# Pairing a minibinder with a tRNA-splicing endonuclease

An exposed β-strand poses two chemical problems at once: its backbone needs hydrogen-bond partners, and its side chains need neighbours of suitable shape and polarity. This site, on a tRNA-splicing endonuclease from Sulfolobaceae, combines strands with a loop and a helix, mixing nonpolar and charged residues.

The target sequence, possibly one domain of the protein: MVKALLVGSKVLVPSIDESRYLYSNGFYGKPIGISKPKGPKDIVRPLELSLIESVYLTKKGLINVVDKNGDLLEYKKLYEYSAMKINKFEILYKVYEDLREKGFIVRSGVKYGADFAVYTLGPGLEHAPYVVIAVDIDEEITPHELLSFGRVSHSTKKRLVLALVDRKSEGIRYIMFKWVKM

The starting minibinder: MDQDLSQEGAKVRLRFLPDNTLEITVTDPDGKSKTKRFNLEPGKKVRVKLSDFFDSDGVLELELLN

The predicted pose of the binder on its target:
Amino acid sequence: MVKALLVGSKVLVPSIDESRYLYSNGFYGKPIGISKPKGPKDIVRPLELSLIESVYLTKKGLINVVDKNGDLLEYKKLYEYSAMKINKFEILYKVYEDLREKGFIVRSGVKYGADFAVYTLGPGLEHAPYVVIAVDIDEEITPHELLSFGRVSHSTKKRLVLALVDRKSEGIRYIMFKWVKM
Amino acid sequence: MDQDLSQEGAKVRLRFLPDNTLEITVTDPDGKSKTKRFNLEPGKKVRVKLSDFFDSDGVLELELLN
């Protein structure tokens, strides 16, 4: 069981060996101060996990997260904390979990203007990821938000997928989204 | 003829019906709305003309993934 520490809105894995294990077995997290590790042996610093990753790994029984007082944060507590810290956490986590359970590697999509960057093999092993934006179908979206989807689709060479989350049925539908004409 | 909806202040709702039908409803600030439905069979590409809702010649292509 990997030990982890909740620090603000991030989770740290202090052990280098445990950090390498998590990175080798799913491309979880980022080593502090190393922007582009070439592979697991470049994990020579503690791993920093997002709250989304940490909730998932806790649910899977792969990490134990403690707070600054040393108290264990079980899945429910960590989920509730994360939902207070991250806007739209519920739909983001549902999409993250669904993609991970389907066998995909799921990383932050922020550099693409998306929620997730999704790989089959992993970063550095593929030409480009698919990028995913999670959309709650119970909420309305604006034309401005639709235009932003178009910009993401264009900038990623039409590799944008919308994950439409239906919280009532808990179903998720994945739609490839492309502009044919802007 | 049908009026184009006002884009400014408009809201877009996406909803799946049974049988993989995507329902797109656009409502403008005046409460006027238009609804269009598209059958999204997996692997089949569907085009959505924005001119159905707005004064826009934009065209989207959607494909439901498995």

All structures and outcomes here are computed by a model, not measured. Binder residues run from 1 to 66, and every residue numbered above 100 belongs to the target. At the start, the binder's first strand pairs with target I141, while its fifth strand runs along target Y174 to K181.

## Design 1: Q7→M/S56→N/E63→I

Q7→M/S56→N/E63→I comes out ahead of the start in the prediction. In a binder loop, Q7 only grazes target P143, whereas M7 rests against P143 and L147 on the helix. On the fifth strand, I63 keeps its backbone hydrogen bond to M176 and adds packing against it. Position 56 makes no lasting contact either way. Better coverage of nonpolar surface probably explains the gain, though no change is isolated. All three carry forward.

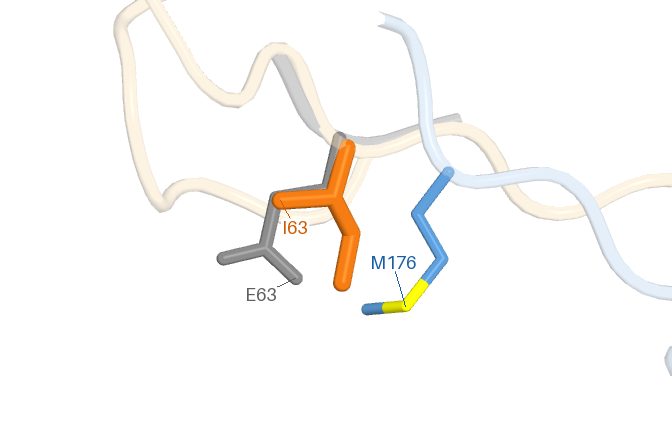
E63→I is shown beside target M176, with the old side chain gray, the new one orange and the target blue. Only one of the repeated predictions is pictured each time, with dashes for its possible hydrogen bonds; only those that persist from model to model count as bonds in the text.

## Design 2: A10→F/V12→Y/I63→L

A10→F/V12→Y/I63→L ranks lower than design 1. On the first strand, Y12 adds contacts with target T142 and L146, but loop residue F10 hardly reaches P143, where alanine sat closely. L63 loses its packing on M176, and binder F54, L60 and L64 each lose a contact. The new rings may crowd the helix and unsettle their neighbours.

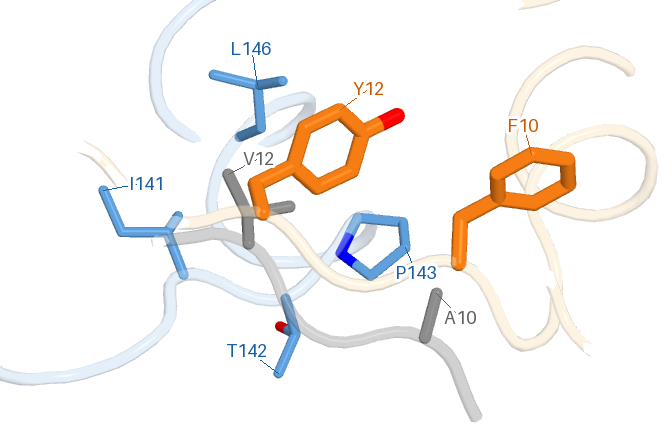
V12→Y and A10→F appear with target I141, T142, P143 and L146.

## Design 3: K11→R/F54→L/I63→R

K11→R/F54→L/I63→R is predicted to be harmless, with no gain to carry forward. First-strand R11 adds a salt bridge to target E140, and loop residue L54 still meets P143. R63 preserves both the backbone bond and the packing with M176, plausibly because arginine's hydrocarbon stem can stand in for a nonpolar side chain.

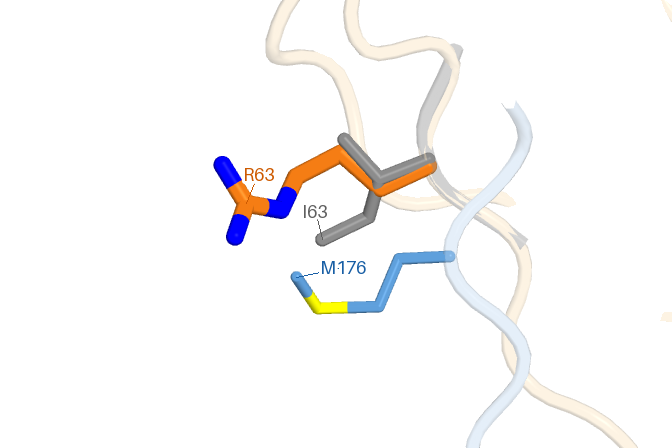
I63→R is shown next to target M176.

## Design 4: K11→R/L50→M/L62→V

K11→R/L50→M/L62→V ranks about level with design 1, which stays. R11 adds a salt bridge to target E140 and a hydrogen bond to its backbone. Loop residue M50 trades W179 for L146, while the shorter V62 on the fifth strand keeps F177 but loses I175. The gains and losses may cancel, or each may matter little.

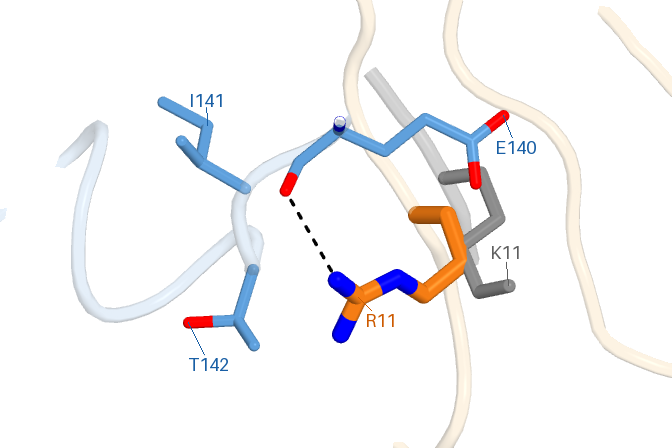
K11→R appears alongside target E140, I141 and T142.

## Design 5: K11→N/F16→Y/V59→K

With K11→N/F16→Y/V59→K, the design is expected to be a weaker binder. N11 still lies against target E140. First-strand F16 touched L164, R173 and I175, but Y16 retains only R173. On the fifth strand, K59 keeps the backbone bonds to V180 and K181 without valine's packing. Added polarity at these two packing positions is a plausible cost.

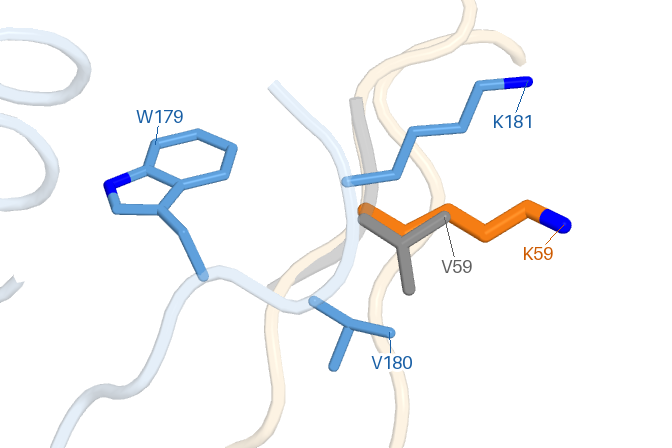
V59→K is shown with target W179, V180 and K181.

## Design 6: V12→Y/E61→W/N66→D

V12→Y/E61→W/N66→D underperforms by a wide margin in silico. Y12 loses the backbone bond and packing with target I141, and nearby binder M7, A10 and K11 lose contacts too. Terminal N66 hydrogen-bonded to the backbones of I172 and Y174, whereas D66 finds no stable partner. W61 adds packing on K178, but two anchors appear to have loosened. Since Y12 keeps its backbone bond in design 2, tyrosine alone may not explain the disruption.

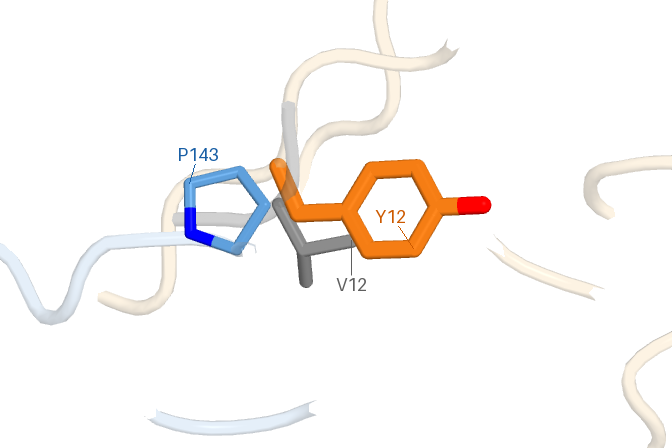
V12→Y is shown near target P143, with the old binder laid onto the new pose.

## Design 7: D57→E/V59→N/E61→H

The prediction puts D57→E/V59→N/E61→H behind design 1. Loop position 57 stays at the fringe of the interface, and H61 reproduces glutamate's contacts. N59 loses the packing on target V180 and K181, along with the backbone bond to K181. This is the likeliest cause, as asparagine is more polar than valine and less suited to a strand.

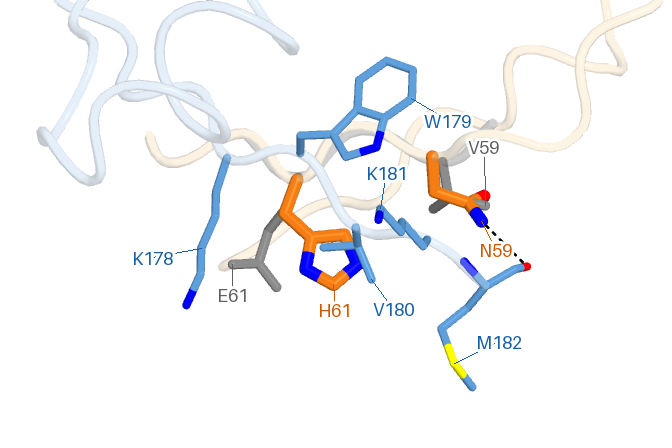
V59→N and E61→H appear with target K178 through M182.

## Design 8: E61→R

On its own, E61→R leaves the ranking essentially unchanged and is not kept. R61 gives up packing on target V180 and places a positive charge near K178, yet its backbone bond to K178 survives. Tolerance of a charge reversal suggests that this fifth-strand position works mainly through its backbone.

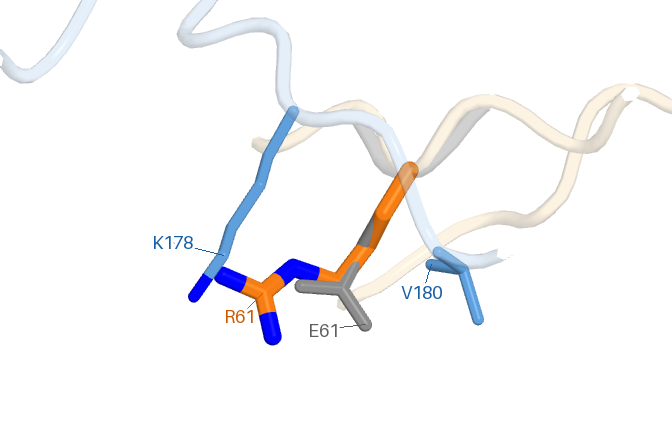
E61→R is shown with target K178 and V180.

## Design 9: G58→K/V59→A/L65→M

G58→K/V59→A/L65→M is predicted to be harmful. Both loop changes add contacts: K58 settles against target W179, and M65 reaches Y130 while retaining leucine's partners. The small A59 touches M182 but loses valine's packing on V180 and K181 and the backbone bond to K181. Position 59 is again a suspect, although binder I63 and L64 also lose packing.

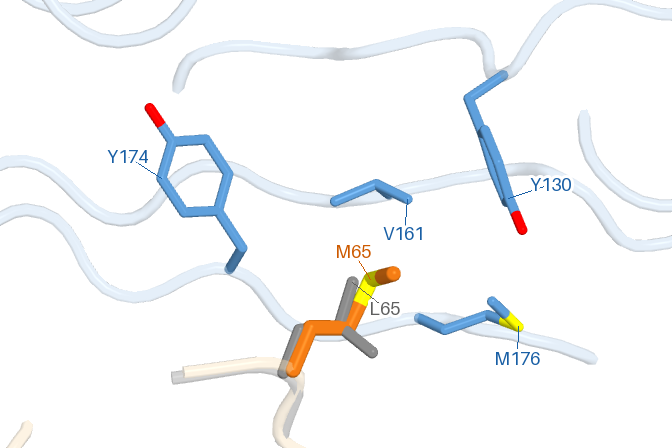
L65→M appears among target Y130, V161, Y174 and M176.

## Design 10: A10→S/R15→K/L50→F

A10→S/R15→K/L50→F comes out even in the prediction, so design 1 remains the best design so far. S10 still meets target P143, and first-strand K15 only brushes I137, as arginine did. F50 exchanges W179 for L146 and keeps L147, which binder M7 loses. As in design 4, position 50 seems to accept another large nonpolar side chain.

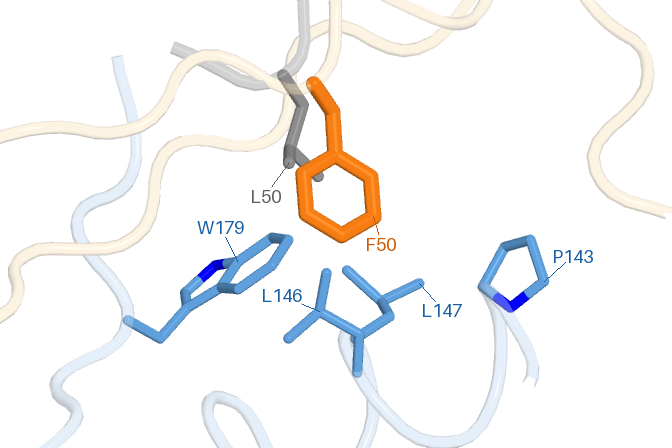
L50→F is shown with target P143, L146, L147 and W179.

## Design 11: L64→F

The single change L64→F ranks lower. Leucine on the fifth strand lay against target R173, whereas phenylalanine moves to I175. Binder N20 loses its hydrogen bond to R173, and M7 and L60 lose contacts with the target helix. The ring apparently fits this space less well, even though both side chains are hydrophobic.

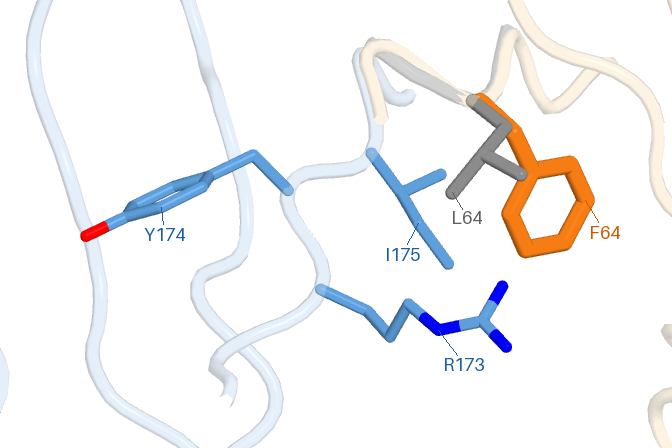
L64→F appears beside target R173, Y174 and I175.

## Design 12: L5→F/G58→D/L60→F

L5→F/G58→D/L60→F outperforms design 1 in silico. Glycine only skimmed target W179, while D58 packs against it and forms a hydrogen bond. Fifth-strand F60 keeps leucine's partners, L146, F177 and W179, and its ring may fill this aromatic patch better. Loop position 5 has no steady contact before or after, and binder I63 loses its packing on M176. The credit cannot be divided, and all three changes carry forward.

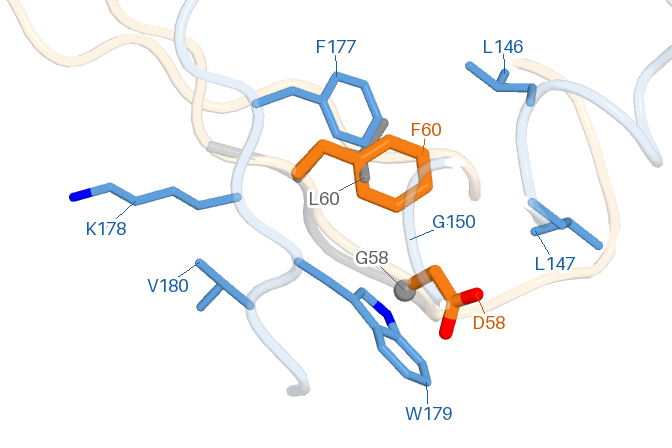
L60→F and G58→D are shown with target residues including L146, F177 and W179.

## Design 13: L14→I/D58→N/F60→H

Compared with design 12, L14→I/D58→N/F60→H is expected to give a weaker binder. First-strand I14 makes firmer contact with target L164, and N58 keeps the W179 hydrogen bond while adding packing. H60 retains F177 and W179 but exchanges L146 for L147 and G150. Contacts alone do not explain the decline; burying polar histidine in a hydrophobic patch might.

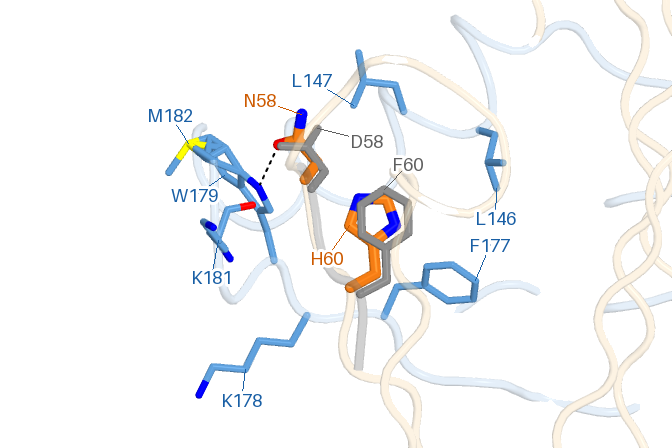
F60→H and D58→N appear with target residues including L146, L147, F177 and W179.

## Design 14: K11→R/L14→M/I63→F

K11→R/L14→M/I63→F is predicted to be neutral, and design 12 stays. R11 again forms a salt bridge with target E140, M14 reaches L162, and F63 restores packing on M176. These additions bring no evident benefit. For the salt bridge, the cost of stripping water from the charges may offset their attraction.

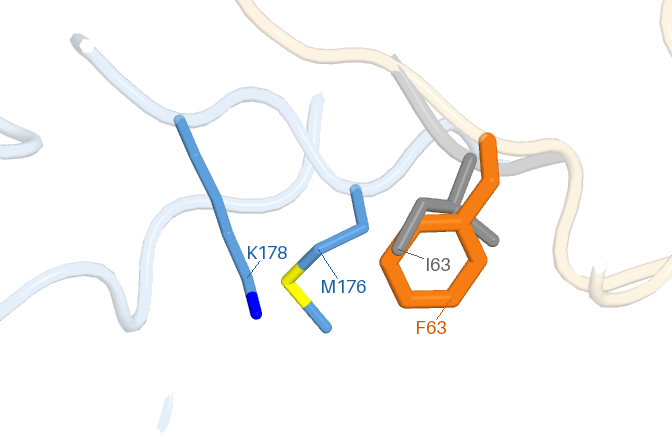
I63→F is shown beside target M176 and K178.

## Design 15: V12→E/L22→W/F60→V

V12→E/L22→W/F60→V falls far behind in the prediction. E12 loses both the backbone bond and the packing with target I141, while binder M7 and A10 lose their hold on the helix. The smaller V60 no longer reaches L146. On the second strand, W22 meets F177, where leucine had scarcely reached the target. A charge at position 12 and redistributed bulk probably disturb the hydrophobic centre together.

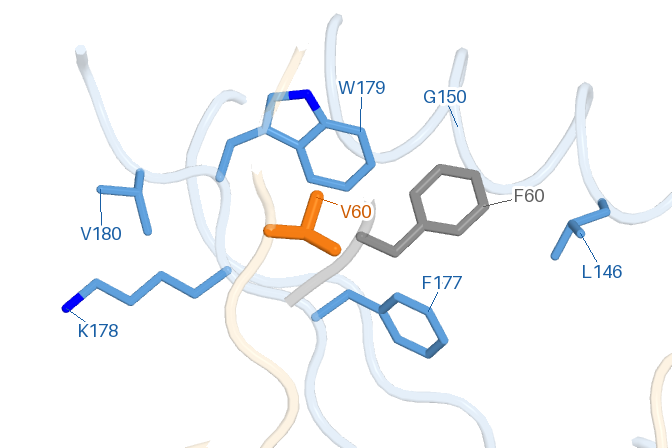
F60→V appears with target residues including L146, F177 and W179.

## Design 16: F16→T

F16→T is predicted to be helpful and is kept. Threonine retains target L164 and R173 but gives up I175. Next door, binder R15 gains packing on I137 and a salt bridge with D138. A small, β-branched residue may let the first strand settle closer to that target loop. Unlike the tyrosine of design 5, it adds a hydroxyl without losing L164, so fit seems to matter more here than polarity.

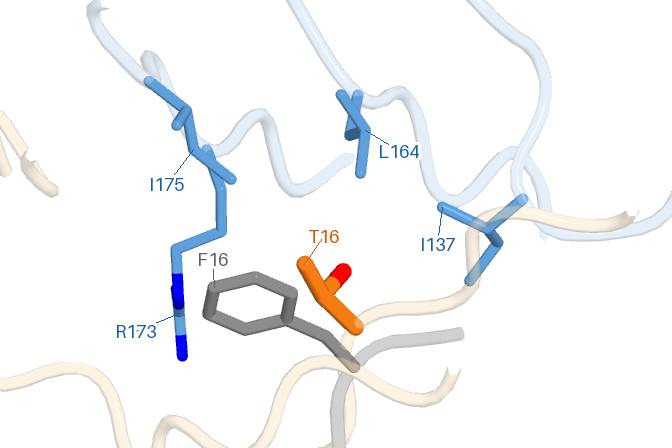
F16→T is shown with target I137, L164, R173 and I175.

## The final design

Design 16 is the overall best. It carries L5→F/Q7→M/F16→T/S56→N/G58→D/L60→F/E63→I, ranks far higher than the start, and has a confidently predicted interface.

Its sequence: MDQDFSMEGAKVRLRTLPDNTLEITVTDPDGKSKTKRFNLEPGKKVRVKLSDFFDNDDVFELILLN

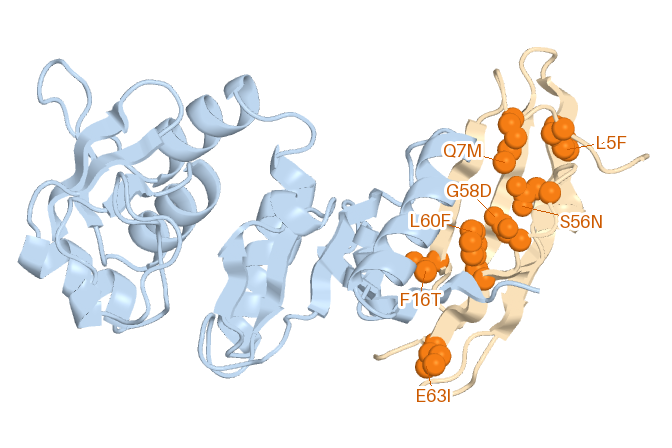
The final complex shows the target in pale blue and the binder in pale orange, with side chains that differ from the start as orange spheres.

## What this target wants from a binder

The predictions favor backbone pairing along two edges. Binder V12 bonds to target I141, and both large setbacks lose that bond. Binder V59, E61, I63 and L65 pair with target V180, K178, M176 and Y174, and N66 secures the end of that run.

Around this framework, they favor well-fitted nonpolar side chains: methionine at binder position 7 against target P143 and L147, valine at 12 and 59, leucine at 64, and phenylalanine at 60 against L146, F177 and W179, beside a hydrogen-bonding residue at 58. At position 16, compact threonine ranks above phenylalanine. Only the preferences at 16 and 64 rest on single changes; the others are inferred from combinations.

Binder positions 11, 50, 61 and 63 tolerate some variety, and an extra salt bridge to target E140 shows no predicted benefit. The predictions argue against bulk or charge at 12, replacing valine at 59 with something polar or smaller, a polar or small residue at 60, and phenylalanine at 64.